# Changing a minibinder against a 4Fe-4S ferredoxin-type domain-containing protein

The target is a 4Fe-4S ferredoxin-type domain-containing protein.

Target sequence: MAQMGIYFDQTRCTGCFTCVVACKDWYDLDAGPVNFMRVRSIERGTFPDLFAAYLASPCYHCLQPPCIQVCPGQAITKRAIDGLVVVDADRCLGKDECPQKCLKACPWKAPQFDPSPDAKMQKCQLCLERLEEGKQPICVEACPMFALDVGPIDELQKKYGEASEAEGFRTFKQFKPAVIFKPKRFSAL

Starting binder sequence: RKASPRRRLSPRDIARAFELSRRLFGYAMRRRGRPPSPEEIAEFRQLMQRFGLDPEEIDRLLERLQ

Modelled complex:
């Protein structure tokens, strides 16, 4: 198994939403609240002396995914070949019958539910179809700041180091999220 | 009931959002150019809201531009 991972360079990210819009376009998501890539701002100081950091949060395709453990329909699986965490919508009970256990279990809220009745869970699947064609995920290609990379986690670690924390990132080491950061440091005492 | 409006993102709106993103955040990154106009900021806000992004996150982002 070659566990795929994500690198996020927080020092390059401007929070521009380009990755979010590109992801919605590629996944053909409706205009609406379902976003597989989500960007949060973390702020210290005031403009123009703002020490701002942003956190772009896809699914981190955990090595020990809590979403799988709580799914009553067994709709969520971790692929053996690449470690991607994927959902089978046909097995998802939907939010009318399930209290969205996977969304509640994910510290980063990667599972998403459309507001419509009986909505099934959707989330980032790391653009699996693109990866199978030898292409990068659409968020990586779209980022104008080159703040994202995707590849086998051990290769990312050799290239970027092993930092597993960043501003605004909720640390849950027991789930082993497949992410490496270049964290932005605030100039604070 | 939410079968209503544009289920898809408009290609025209997507292209405009990318253009505005490059314009607004290129300035913020000390690129050459003029400060973003209030009209550009308002248009970007409207596009992001039309795409369903969180209004509070949009406003926090845009406060940092001006």
């Amino acid at each position: 198994m070659a566990q795929m991972g994500i690198y996020f360079d927080q020092t390059r990210c401007t929070g521009c939403f380009t990755c979010v819009v590109a992801c919605k376009d590629w996944y053909d998501l409706d205009a609406g609240p379902v976003n597989f890539m989500r960007v949060r701002s973390i702020e210290r100081g005031t403009f123009p002396d703002l020490f701002a950091a942003y956190l772009a949060s896809p699914c981190y395709h955990c090595l020990q995914p809590p979403c799988i453990q709580v799914c009553p329909g067994q709709a969520i699986t971790k692929r053996a070949i690449d470690g991607l965490v994927v959902v089978d919508a046909d097995r998802c009970l939907g939010k009318d019958e399930c209290p969205q256990k996977c969304l509640k279990a994910c510290p980063w809220k990667a599972p998403q539910f459309d507001p419509s009745p009986d909505a099934k869970m959707q989330k980032c699947q790391l653009c699996l179809e693109r990866l199978e064609e030898g292409k990068q995920p659409i968020c990586v290609e779209a980022c104008p700041m080159f703040a994202l990379d995707v590849g086998p986690i051990d290769e990312l670690q050799k290239k970027y180091g092993e930092a597993s924390e960043a501003e605004g990132f909720r640390t849950f080491k027991q789930f082993k999220p497949a992410v490496i950061f270049k964290p932005k440091r605030f100039s604070a005492l | 009931r939410k079968a209503s409006p544009r289920r898809r993102l408009s290609p025209r709106d997507i292209a405009r959002a990318f253009e505005l993103s490059r314009r607004l955040f290129g300035y913020a990154m000390r690129r050459r150019g003029r400060p973003p106009s209030p009209e550009e900021i308002a248009e970007f806000r409207q596009l992001m809201q039309r795409f369903g992004l969180d209004p509070e996150e949009i406003d926090r982002l845009l406060e940092r531009l001006q």

All structures and binding outcomes described here are computed predictions, not measurements.

1. Note on R6F with I14K: predicted binding goes down from that of the starting design, which serves as the reference until a candidate improves on it. In the reference, binder Arg6 has no steady contact, while Ile14, in helix 1, rests against target Val21 and Asp25. The candidate cannot be placed reliably on the target. A charged lysine may suit Val21 poorly, but either change could be responsible, and neither is kept.

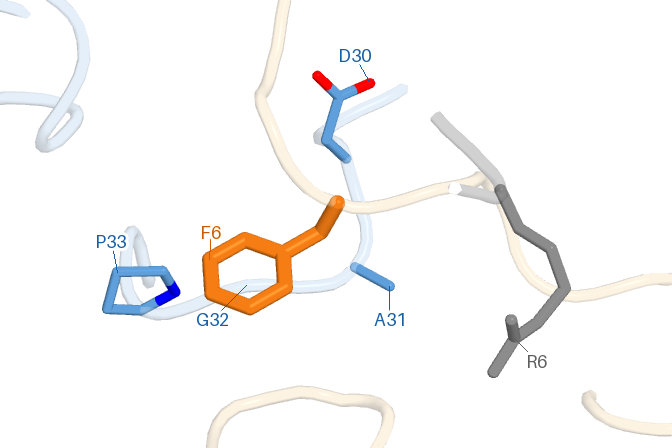
R6F, overlaid on the reference pose near target Asp30, Ala31, Gly32 and Pro33, with the old side chain gray, the new one orange and target residues blue. Dashes in these pictures mark polar contacts in a single prediction; the text goes by what most predictions agree on, which may be fewer bonds.

2. The L53I candidate is built from the reference, and it is predicted to be by far the stronger binder. Both side chains, in the loop between helices 2 and 3, lie against target Phe17 and Val20, so isoleucine's branch nearer the backbone may simply fit this hydrophobic patch better. Binder Ala17 now reaches target Val21, binder Phe51 meets target Lys24, and binder Arg50 forms a backbone hydrogen bond with target Gly32, although binder Met29 leaves target Met145. This candidate becomes the reference.

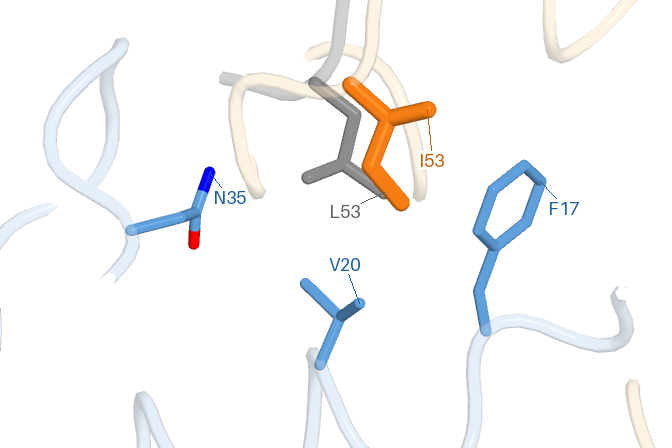
L53I beside target Phe17, Val20 and Asn35.

3. Should the binder carry F18G and I53L, its predicted affinity will fall steeply. No dependable bound arrangement emerges. Glycine removes the helix 1 ring that covers target Thr18, Val21 and Ala22, and may also loosen the helix, while leucine undoes the preceding improvement beside target Phe17 and Val20. Both plausibly contribute, and both are discarded.

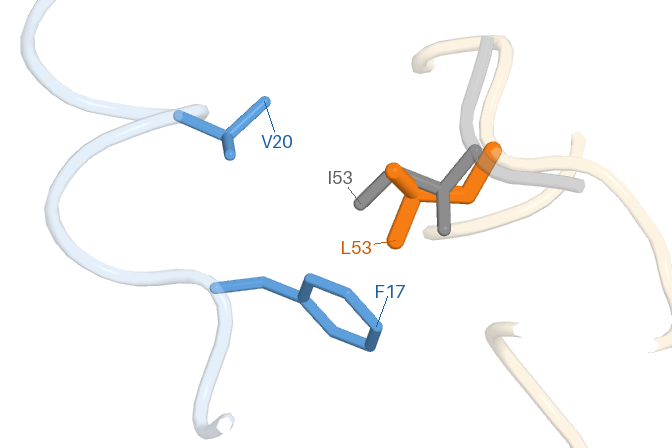
I53L, overlaid on the reference pose, with target Phe17 and Val20.

4. Note on I53F: modelled binding goes down sharply. The ring still touches target Phe17 and Val20 and adds Val21. However, binder Met48 loses target Phe17, binder Ala17 loses target Val21, and the backbone bond to target Gly32 shifts from binder Arg50 to Phe51. The bulkier residue seems to disturb its neighbours, suggesting that shape matters here beyond hydrophobicity alone. Ile53 stays.

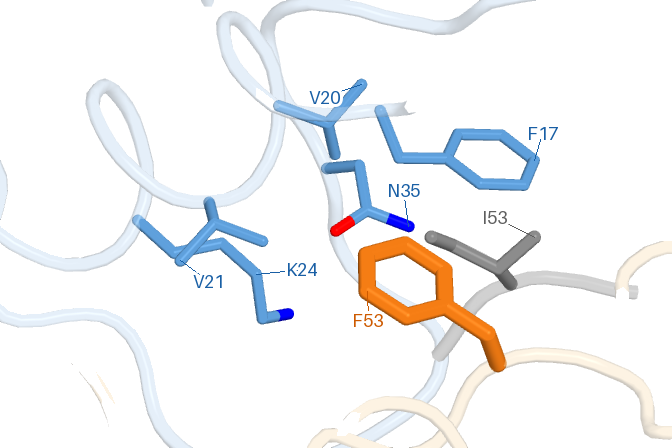
I53F among target Phe17, Val20, Val21, Lys24 and Asn35.

5. The E57Q candidate, made from the reference, is computed to be much the weaker binder. Binder Glu57, in helix 3, lies against target Arg40 and hydrogen-bonds to both the backbone and side chain of target Ser41. Glutamine gives up these contacts and touches target Phe17 instead. A carboxylate offers two accepting oxygens and a charge complementary to arginine, which probably explains why the similarly sized amide cannot substitute. Glu57 is retained.

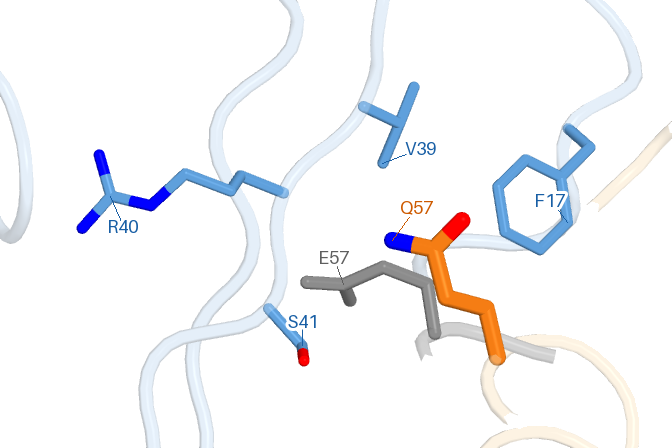
E57Q with target Phe17, Val39, Arg40 and Ser41.

6. Should the binder carry S21A and G52N, its expected affinity will drop a long way. In helix 1, Ala21 cannot make serine's hydrogen bond to target Thr18. In the loop, Asn52 presses on target Gly32 and Pro33, which glycine only grazes, and the backbone bonds from binder Arg50 and Phe51 to target Gly32 and Lys24 disappear. A side chain may crowd this loop, though the two changes are not separated here. The reference stands.

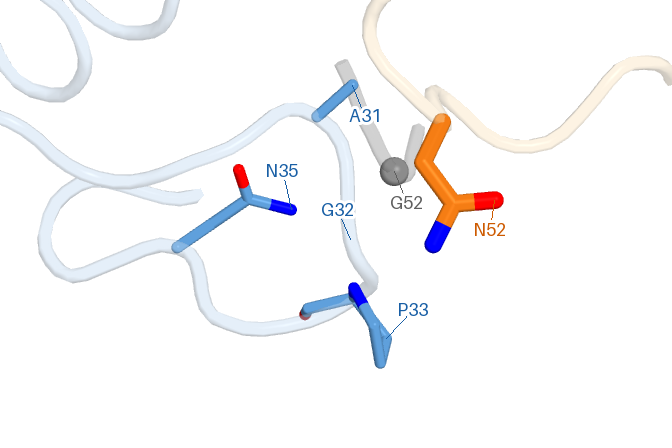
G52N next to target Ala31, Gly32, Pro33 and Asn35.

7. Note on A17F with G52Y: predicted binding goes down. The new helix 1 phenylalanine extends alanine's contact with target Val21 to target Phe17 and Thr18, and binder Tyr52 lies across target Ala31, Gly32 and Pro33. Yet binder Arg50 and Phe51 again lose their backbone bonds. Added surface apparently fails to make up for a less closely fitted loop, and neither change is carried forward.

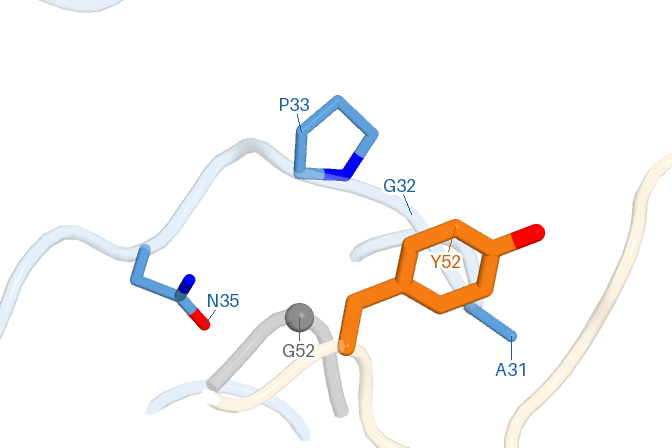
G52Y alongside target Ala31, Gly32, Pro33 and Asn35.

8. The candidate with E57M and R64A is built from the reference, and it is predicted to be far weaker. Its position on the target is uncertain. Methionine cannot reproduce glutamate's hydrogen bonds to target Ser41, and alanine truncates the helix 3 arginine that touches target Ala52. Given E57Q, losing the carboxylate could be explanation enough, but R64A is not tested alone. Both changes are dropped.

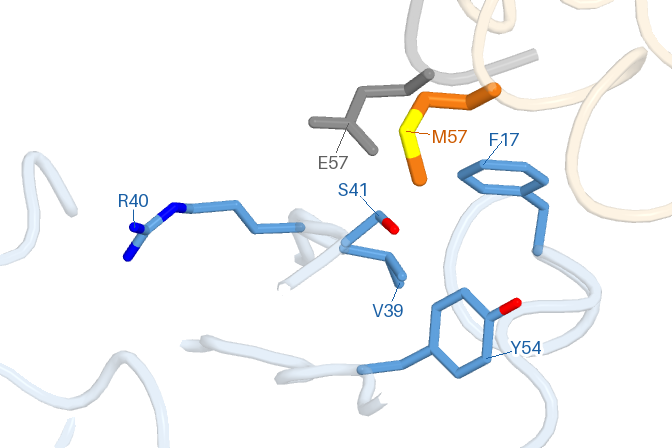
E57M near target Phe17, Val39, Arg40, Ser41 and Tyr54.

9. Should the binder carry I14V and S21A, its modelled affinity will rise. The smaller Val14 keeps isoleucine's contacts with target Val21 and Asp25, while Ala21 trades the hydrogen bond to target Thr18 for nonpolar contact with target Cys16. The binder's N-terminal loop also engages further: Arg6 bonds to the backbone of target Asp28, Arg7 rests on target Ala31, and Leu9 reaches target Asp25. Smaller helix 1 side chains may let this region settle closer. Both changes enter the reference, which makes G52N the likelier culprit in candidate 6.

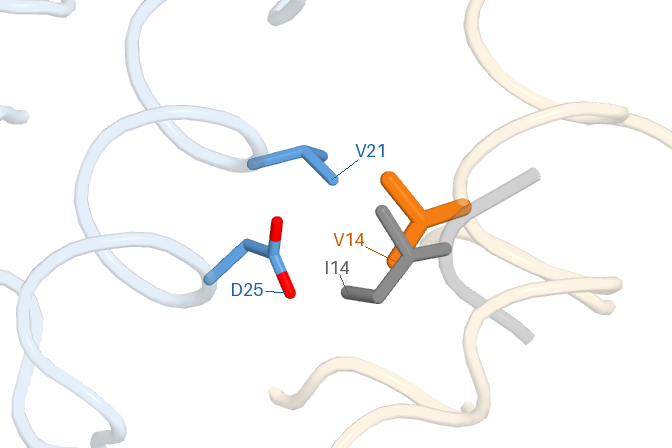
I14V with target Val21 and Asp25.

10. Note on R6L with V14I: computed binding goes down steeply. Leu6 holds no lasting contact, whereas arginine forms salt bridges with target Asp28 and Asp30. Ile14 touches target Asp25 but no longer Val21, and the contacts just gained by binder Arg7, Leu9 and Ala21 vanish. Lost charge pairing, extra bulk in helix 1 or their combination could be the cause. The reference is unchanged.

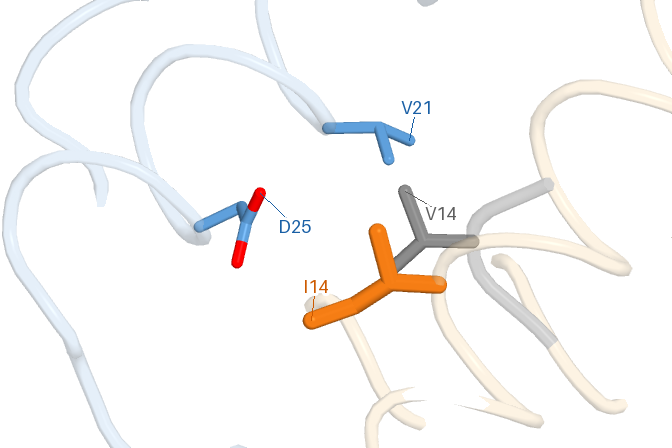
V14I with target Val21 and Asp25.

11. The candidate with R7K and L61S, derived from the reference, is predicted to be the stronger binder. In the N-terminal loop, Lys7 preserves the backbone bond to target Ala31. In helix 3, Leu61 lies against target Gly15, Phe17 and Tyr54; serine keeps the Phe17 contact and hydrogen-bonds to the Gly15 backbone. Binder Phe25 also reaches target Gly15, and binder Phe51 and Arg64 gain bonds to target Gly32 and Ser41, respectively. A small hydroxyl may suit the target's accessible backbone, though the credit belongs to the pair, and both join the reference.

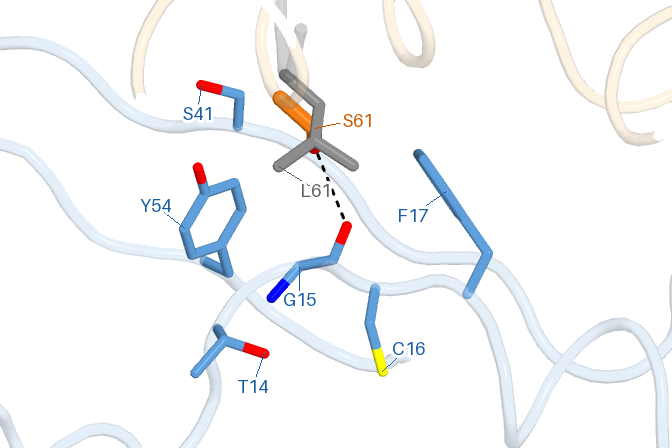
L61S among target Thr14, Gly15, Cys16, Phe17, Ser41 and Tyr54.

12. Should the binder carry R64E, its predicted affinity will hold about steady. Binder Arg64 forms a salt bridge with target Glu43 and hydrogen bonds to target Ser41, Tyr54 and the backbones of Ile42 and Ala53. Glutamate keeps only a contact with target Ala52 and brings a like charge near Glu43. A new bond from binder Glu57 to target Ser41 may compensate, but the contacts do not fully explain the tolerance. The reference keeps Arg64.

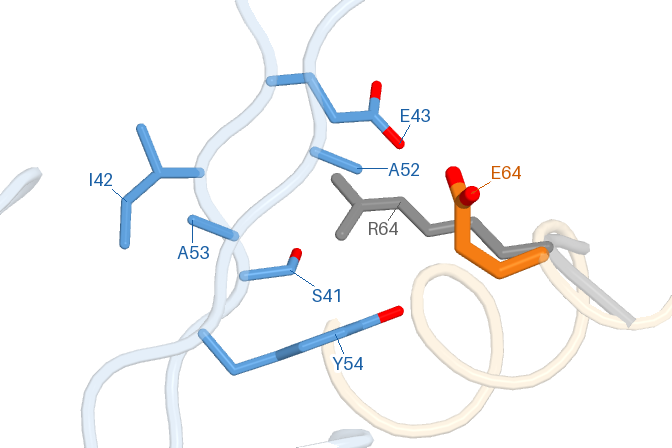
R64E facing target Ser41, Ile42, Glu43, Ala52, Ala53 and Tyr54.

13. Note on F18M: modelled binding stays roughly put. Methionine covers target Thr18, Val21 and Ala22 just as phenylalanine does, which suggests that this stretch of target helix needs hydrophobic cover but not necessarily a ring. The change is not adopted.

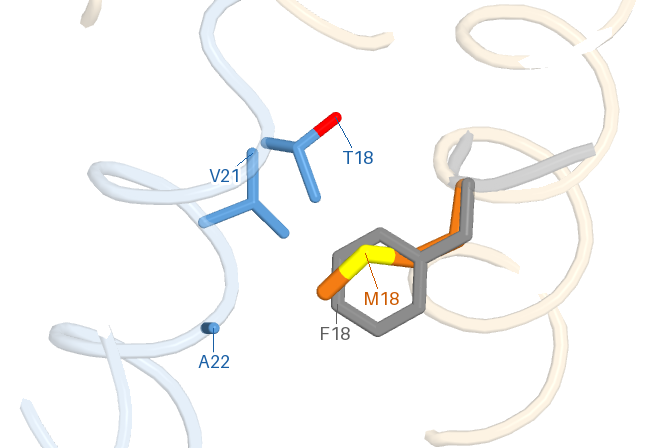
F18M against target Thr18, Val21 and Ala22.

14. The R64V candidate is built from the reference, and its predicted binding is neither clearly stronger nor weaker. Valine abandons arginine's polar network and only brushes target Tyr54. Binder Glu57 and Arg60 gain hydrogen bonds to target Ser41, and Arg60 also meets target Glu43, so neighbours in helix 3 may take over part of the role. Arg64 remains.

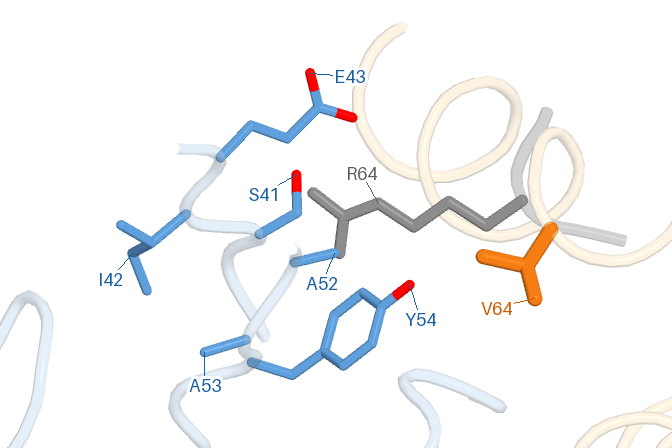
R64V facing target Ser41, Ile42, Glu43, Ala52, Ala53 and Tyr54.

15. Should the binder carry R6L and F18L, its expected affinity will stay about level. Leu6 forfeits the salt bridges to target Asp28 and Asp30, and Leu18 covers target Thr18 and Val21 but misses Ala22. Binder Ala17 replaces Val14 against target Val21, perhaps offsetting some loss. Since R6L is tolerated here, V14I becomes the likelier cause in candidate 10, although the surrounding sequences differ. Neither change is kept.

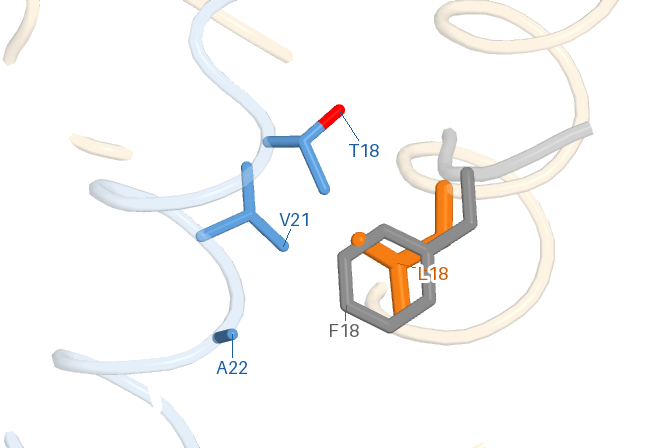
F18L against target Thr18, Val21 and Ala22.

The best design is candidate 11, which carries R7K, I14V, S21A, L53I and L61S. It has a confidently modelled interface and is predicted to bind far better than the starting design.

Final sequence: RKASPRKRLSPRDVARAFELARRLFGYAMRRRGRPPSPEEIAEFRQLMQRFGIDPEEIDRSLERLQ

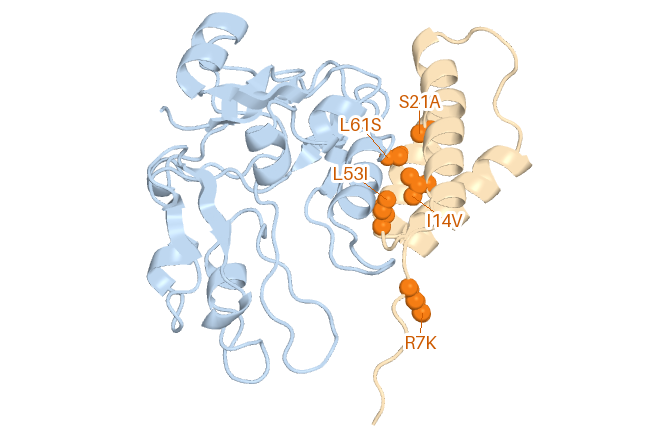
The whole final complex, with the target pale blue, the binder pale orange and side chains that differ from the start as orange spheres.

The predictions favor a binder that covers target Phe17, Val20 and Val21 with well-fitted hydrophobic side chains, supplied here by binder Phe44, Met48, Phe51 and Ile53 together with helix 1. The clearest preferences are isoleucine at binder position 53, over leucine or phenylalanine, and glutamate at 57, facing target Arg40 and Ser41. Binder position 18 appears to want a sizeable nonpolar residue, with phenylalanine, methionine and probably leucine all serving.

Less certainly, because the evidence comes from paired changes, the predictions favor binder Val14, Ala21 and Ser61, and glycine at 52, where the loop hydrogen-bonds to the target through its backbone. Binder Arg64, and apparently Arg6, can be replaced at little predicted cost despite their salt bridges. The changes to avoid are reshaping Ile53 and removing the Glu57 carboxylate, and probably also adding a side chain at 52, stripping the one at 18 or placing lysine at 14.